The target is a bacterial carrier domain-containing protein.

Target sequence: MTEVSNWLLSWFEQRGPVPGTTLEEKLQINYFESGLIDSMGVIELIAGVEDHFDIRFTERHFQERRFSFIGGLSEIIIQILQGEEGTNGVE

Starting minibinder sequence: SMNLTYKKEEEYPNGVIVYEAIDENGRKVKELVHGKEVLYFYFEEINGRLYFVVESDGKVYRFPASRAEAIIKLTIPAALAQ

All structures and binding effects described here are inferred by computation, and none has been observed experimentally.

Think of the first substitution, Val54Glu, as a large predicted downgrade to binding. Val54, on the binder's fifth strand, rests against the target's Ile43. Glutamate still reaches Ile43, and nearby contacts shuffle a little, but the likely cost is a carboxylate pressed against a hydrocarbon surface with nothing to pair with. The starting design remains the current lead.

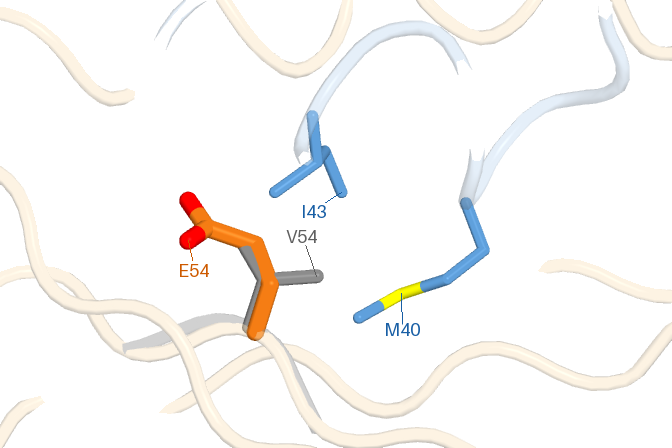
Val54Glu beside the target's Met40 and Ile43, with the old side chain in gray, the new one in orange and target residues in blue. The close-ups each come from a single predicted structure, whose polar contacts are dashed; only those that persist from model to model count as bonds in the text.

With Leu74Trp + Gln82Asp, the binder is expected to bind much less tightly. Leu74, on the binder's helix, sits among the target's Val42, Ile46, Phe62 and Phe67. Tryptophan, perhaps too bulky for that hollow, lies against the target's Phe32 and Ser68 instead. At the binder's C-terminus, Gln82 hydrogen bonds to the target backbone at Gly35 and Ile37, whereas the shorter aspartate only grazes Gly35. Either change could be responsible, and neither is kept.

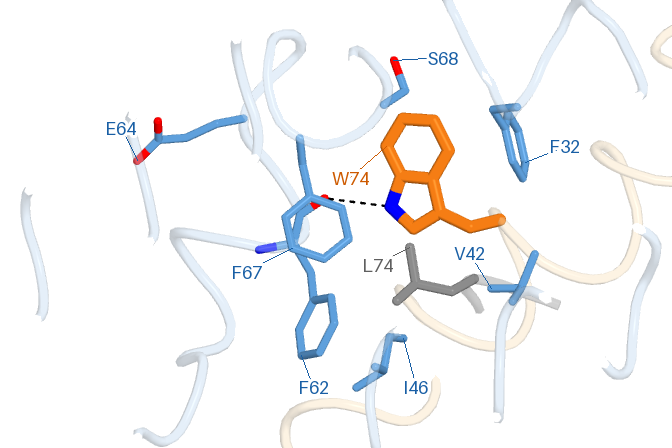
Leu74Trp amid target residues including Phe32, Val42, Ile46, Phe62, Phe67 and Ser68.

Against the target, the Leu39Asp form is predicted to perform far worse than the current lead. Leu39, on the binder's fourth strand, covers the target's Ser39 and Met40. With aspartate there, the complex cannot be modelled reliably. Losing a nonpolar surface and putting a negative charge near the target's Asp38 are both plausible costs.

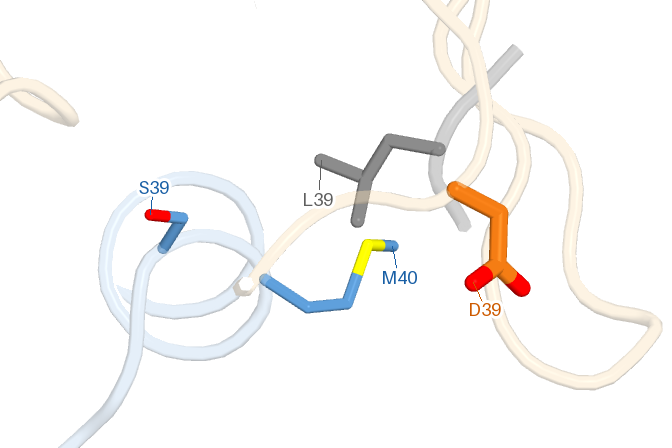
Leu39Asp with the target's Ser39 and Met40.

Leu39Gln weakens predicted binding to the target. Glutamine makes no lasting contact where leucine met the target's Ser39 and Met40, and the backbone hydrogen bond between the binder's Ala79 and that serine disappears. Since even an uncharged polar residue falls short, the hydrophobic character of leucine probably matters, and it stays.

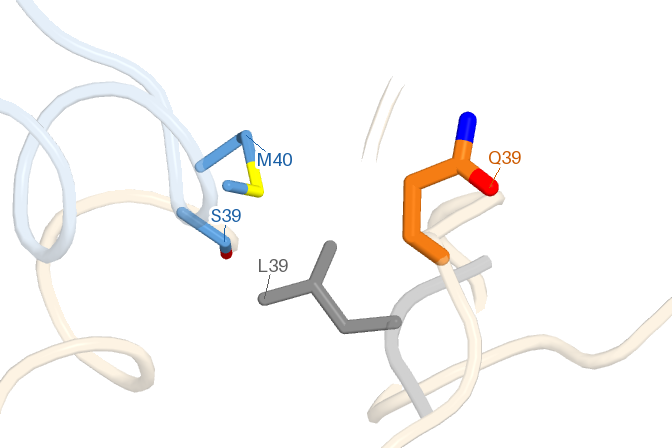
Leu39Gln next to Ser39 and Met40 of the target.

As for Phe63Ile + Ala78Asn, the model has this variant binding much more loosely. Phe63, on the binder's sixth strand, lies over the target's Ile43 and Ala47, while Ala78, on the binder's helix, fits against the target's Phe32 and Asp38. The variant has no dependable docked arrangement. Losing the aromatic ring could hurt, as could forcing a polar amide into a close fit, but this round cannot separate the two.

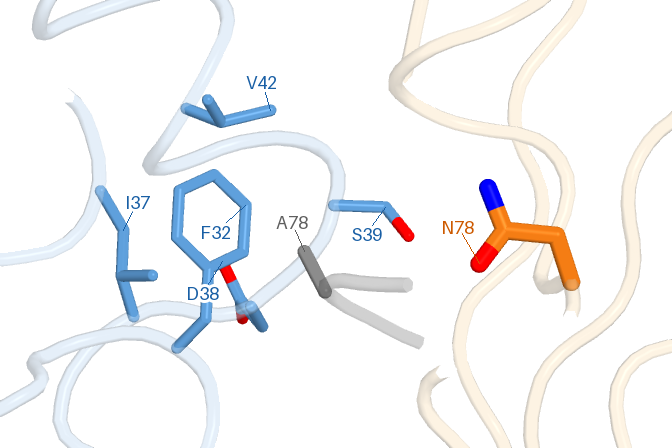
Ala78Asn, with the variant laid onto the earlier design's pose, near the target's Phe32, Ile37, Asp38, Ser39 and Val42.

With Leu32Glu, the modelled association with the target seems to deteriorate sharply. Leu32, on the binder's third strand, only brushes the target's Ser39, and glutamate has no persistent partner. The binder's Ala79 again loses its hydrogen bond with Ser39. So little direct contact hardly explains the size of the effect, and the leucine may instead be supporting the binder's own structure.

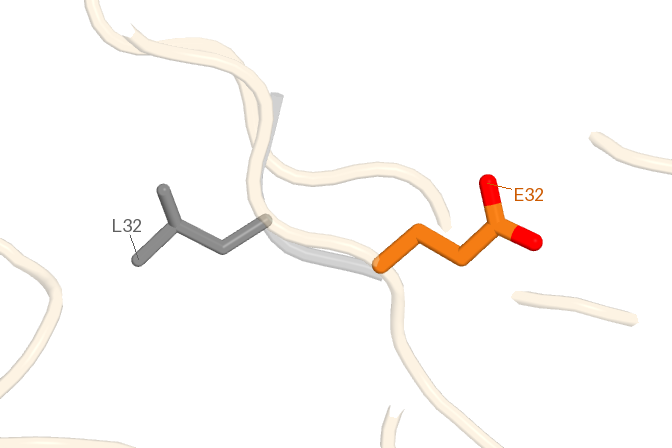
Leu32Glu, with the old binder laid onto the new pose and no target residue close enough to draw.

Leu74Phe + Thr75Asp is best thought of as a predicted downgrade. On the binder's helix, phenylalanine keeps all of leucine's hydrophobic partners and adds the target's Phe32. Next door, aspartate stays against the target's Ile43 but loses the backbone hydrogen bond that Thr75 made with the target's Ser39, and the one from the binder's Ala79 goes too. A charge beside Ile43 is the more obvious suspect, though phenylalanine is not tested alone. The current lead is unchanged.

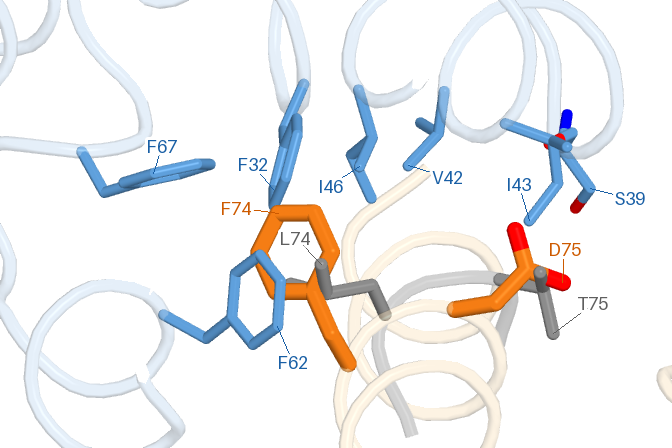
Leu74Phe + Thr75Asp with the target's Phe32, Ser39, Val42, Ile43, Ile46, Phe62 and Phe67.

With Leu32Thr, binding is expected to be far less tight. Threonine gives up leucine's faint touch on the target's Ser39, and contacts fall away along the binder's helix and tail: Leu74 from the target's Phe67, Ala79 from Ser39, and Gln82 from the backbone of Ile37. Charged and neutral replacements both fare badly, which suggests that Leu32 helps hold the helix in position.

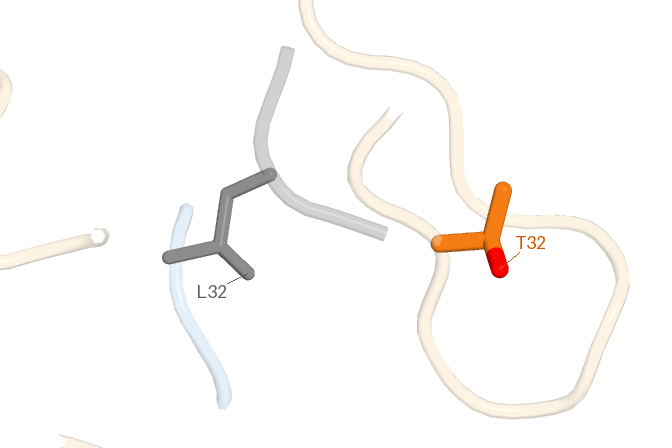
Leu32Thr, with the old binder laid onto the new pose and no target residue within drawing range.

The Glu11Arg form is predicted to perform better against the target than the current lead. The position is on the binder's first strand, and neither side chain makes sustained contact with the target, so contacts do not explain the gain. The target is acidic overall, and reversing a negative charge may help at long range. This variant becomes the current lead.

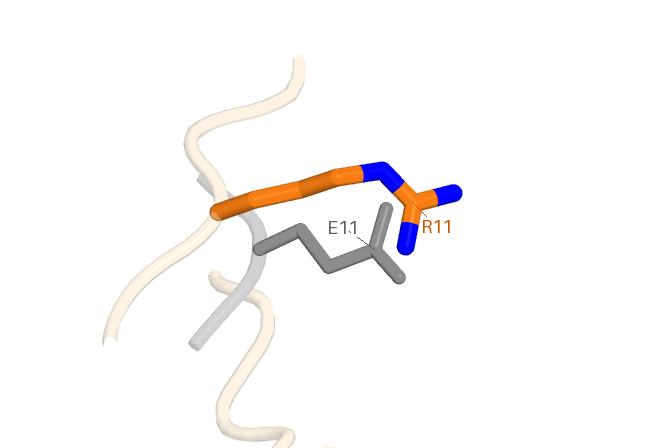
Glu11Arg, with no target residue close enough to draw.

Leu39Arg greatly weakens computed binding. The binder's leucine lay against the target's Ser39 and Met40, and with arginine no trustworthy complex emerges. Although the target's Asp38 is nearby, a positive charge fares badly just as a negative one did, pointing again to a need for a nonpolar side chain.

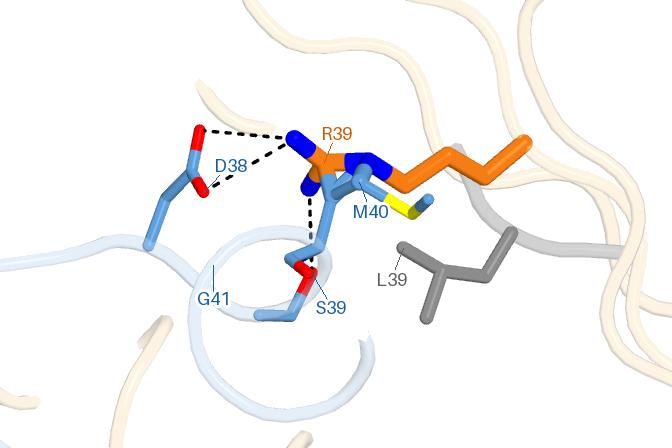
Leu39Arg with the target's Asp38, Ser39, Met40 and Gly41.

As for Leu39Ser, the prediction is much looser binding. Here too the binder's placement is uncertain, so no new contacts can be read. Serine is small and uncharged, which makes crowding or repulsion an unlikely cause. The simplest inference is that leucine's cover over the target's Ser39 and Met40 is missed.

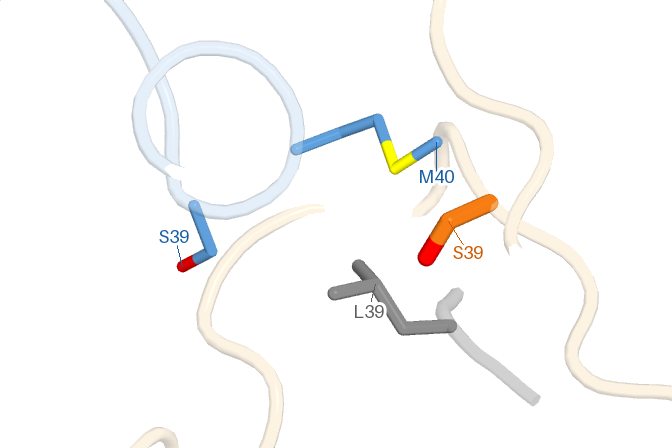
Leu39Ser, with the variant laid onto the earlier design's pose, beside the target's Ser39 and Met40.

With Ala79Leu, the predicted association seems to deteriorate badly. In the current lead, Ala79, near the end of the binder's helix, just reaches the target's Ser39. Leucine makes fuller contact with that serine, but the binder's Ala81 comes away from the target's Glu33. The larger side chain may wedge the end of the helix outward, and alanine is retained.

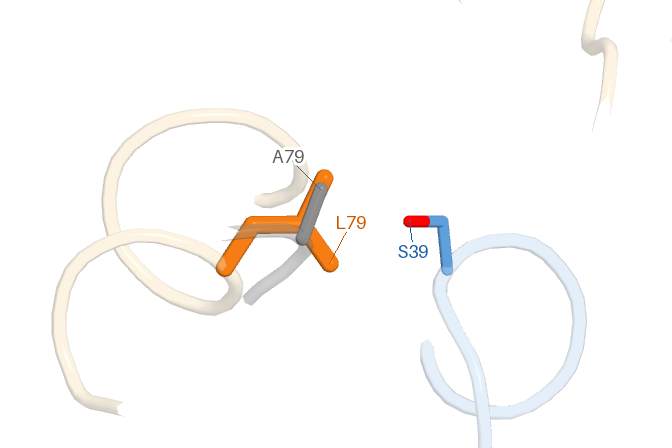
Ala79Leu with the target's Ser39.

Think of Ile17Thr + Arg67Tyr as a predicted upgrade. Position 17, on the binder's second strand, stays clear of the target in both forms. Arg67, on the binder's helix, forms a salt bridge with the target's Glu50 and a hydrogen bond to the backbone of Phe57, but sits close to the target's like-charged Arg56. Tyrosine hydrogen bonds to both Glu50 and that backbone, removes the repulsion, and lays its ring against Glu50, Phe57 and Phe62. The binder's Ile71 also reaches the target's Ile46, while its Glu37 loses contacts around the target's Ser39. Tyrosine offers the readier explanation, but the substitutions are not tested separately, and both enter the current lead.

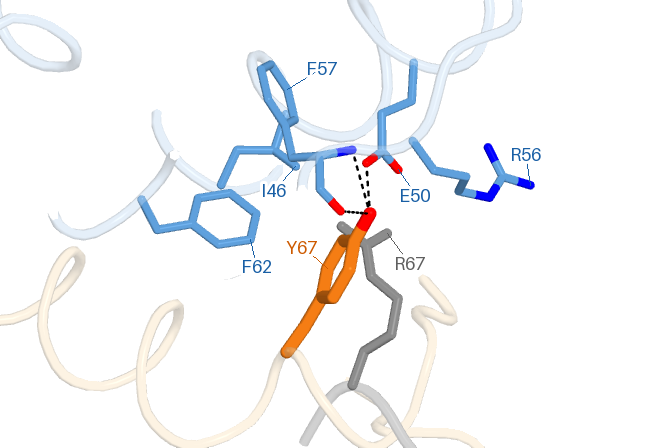
Arg67Tyr with the target's Ile46, Glu50, Arg56, Phe57 and Phe62.

With Leu39Gln, now on this new background, the binder is again expected to bind less tightly. Leucine here contacts only the target's Ser39, whereas glutamine hydrogen bonds to it and also reaches Met40. However, the binder's Thr75 loses its hydrogen bond with Ser39, its Tyr67 leaves the target's Phe57, and its Ile71 leaves the target's Ile46. The local gain seems to come at the expense of the helix's fit, and leucine stays.

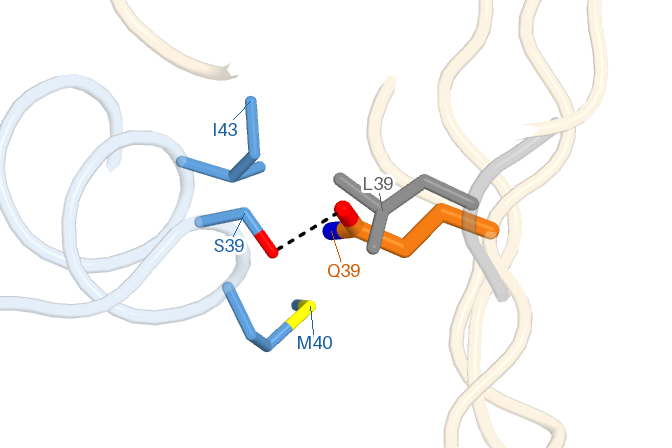
Leu39Gln with the target's Ser39, Met40 and Ile43.

The Asn47Asp form performs on a par with the current lead in the calculations. This binder loop position has no regular contact with the target as either residue, which is consistent with its tolerating a new charge. The substitution is not carried forward.

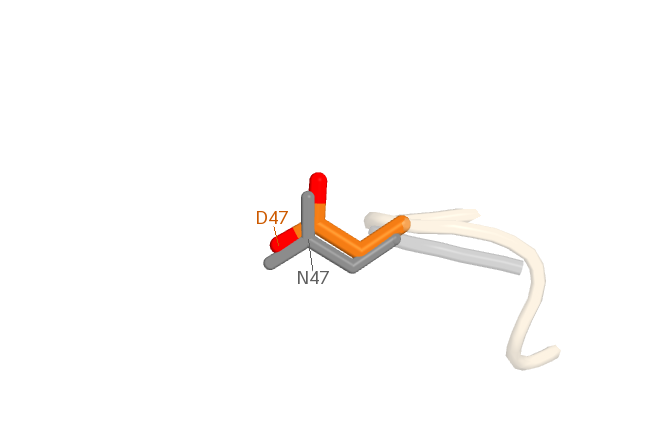
Asn47Asp, with no target residue near enough to be shown.

Tyr61Arg + Ala78Met markedly weakens predicted binding. Tyr61, on the binder's sixth strand, spans the target's Met40, Ile43 and Ala47. Arginine gains a salt bridge with the target's Glu44 but lets go of Met40. Methionine at binder position 78 keeps alanine's partners and extends to the target's Ser39 and Val42, while the binder's Tyr67, Ile71 and Leu74 each lose hydrophobic contact. The missing ring or a crowded helix could be the cause, and both substitutions are dropped.

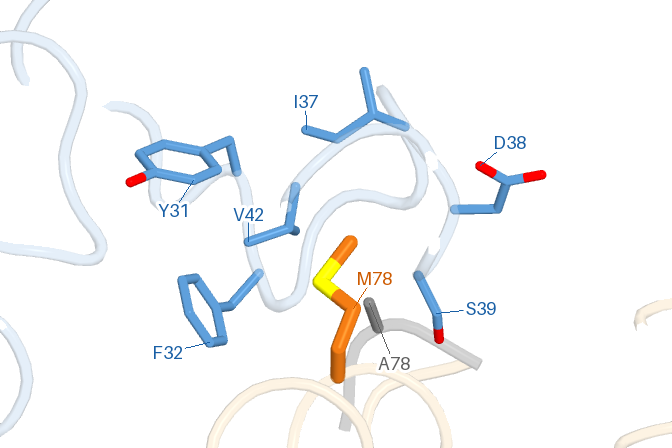
Ala78Met with the target's Tyr31, Phe32, Ile37, Asp38, Ser39 and Val42.

As for Pro77Met, the model has it binding the target more tightly. Proline, within the binder's helix, scarcely reaches the target's Phe32, whereas methionine settles against the ring. A flexible, sulfur-containing side chain suits an aromatic face, and removing proline may also steady the helix. The binder's Thr75 takes over from Leu74 against the target's Val42, its Glu37 regains contact with the target's Asp38 and Ser39, and its Ile71 slips off the target's Ile46. Met77 joins the current lead.

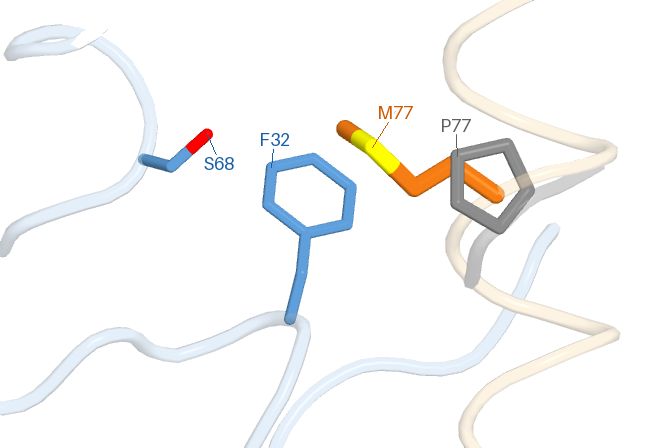
Pro77Met with the target's Phe32 and Ser68.

With Glu37Gln, the computed association seems to hold. Glu37, on the binder's fourth strand, sits near the target's like-charged Asp38 but also touches Ser39 and hydrogen bonds to the backbone of Met40. Glutamine trades all this for a hydrogen bond to Asp38, and the binder's Lys59 loses its salt bridge with the target's Glu44. The gains and losses may cancel, and glutamate is kept.

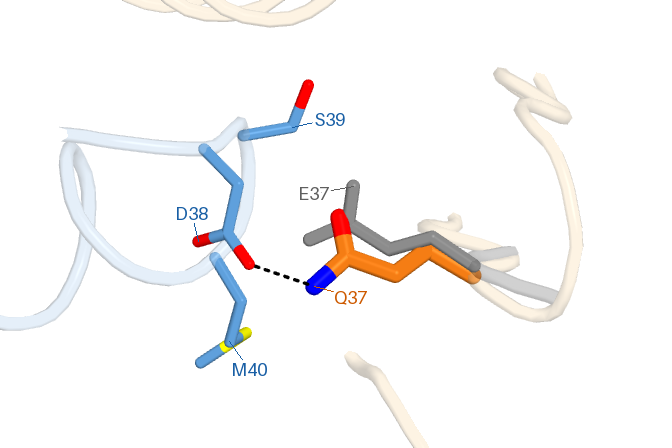
Glu37Gln with the target's Asp38, Ser39 and Met40.

Think of Ser66Gly as neutral for predicted binding. At this position on the binder's helix, serine and glycine alike only skim the target's Glu59, so the hydroxyl appears to contribute little. The current lead stands.

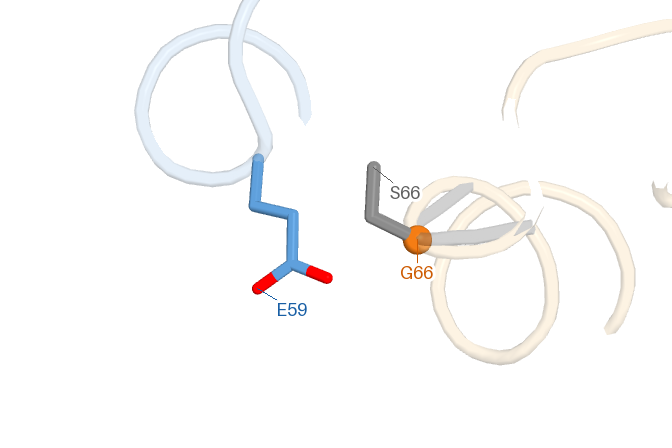
Ser66Gly with the target's Glu59.

The best design overall is the starting binder with Glu11Arg + Ile17Thr + Arg67Tyr + Pro77Met. It is predicted to bind far better than the start, with a confidently modelled interface.

Final sequence: SMNLTYKKEERYPNGVTVYEAIDENGRKVKELVHGKEVLYFYFEEINGRLYFVVESDGKVYRFPASYAEAIIKLTIMAALAQ

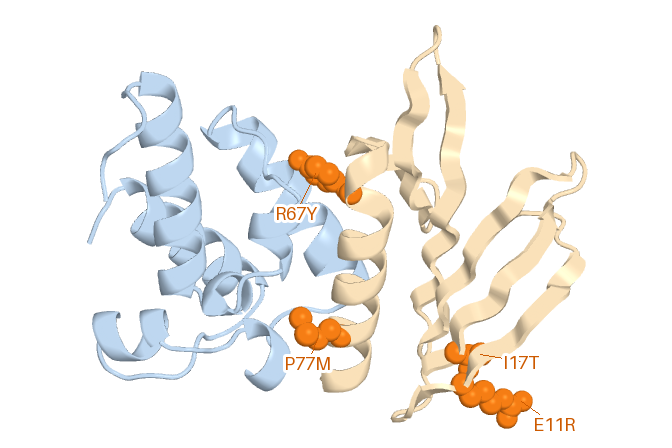
The whole final complex, with the target in pale blue, the binder in pale orange and the side chains that differ from the start as orange spheres.

For this target, the predictions favor a closely fitted nonpolar core with hydrogen bonds around its edge. On the binder's sheet, that means leucine at 39 against the target's Ser39, and Val54, Tyr61 and Phe63 covering the target's helical face from Met40 through Ile43 to Ala47. On the binder's helix, Leu74 meets the target's Phe32, Phe62 and Phe67, and methionine at 77 adds contact with Phe32. Tyrosine at 67 appears to suit the patch formed by the target's Glu50, Phe57 and Phe62, offering both a ring and a hydroxyl. At the edge, the binder's Thr75 bonds with the target's Ser39, its Gln82 with the backbone at Gly35 and Ile37, and its Lys59 with Glu44. The support for positions 61, 63, 67, 74, 75, 78 and 82 comes from paired substitutions and is correspondingly less certain.

The predictions disfavor polar or charged residues at binder positions 32 and 39, an acid against the target's Ile43, and extra bulk at binder position 79 and probably 78. Binder positions 37, 47 and 66 tolerate the modest changes tried, and arginine is preferred to glutamate at 11 despite making no contact. A new hydrogen bond or salt bridge is not expected to be enough if it comes with a poorer fit across the hydrophobic face.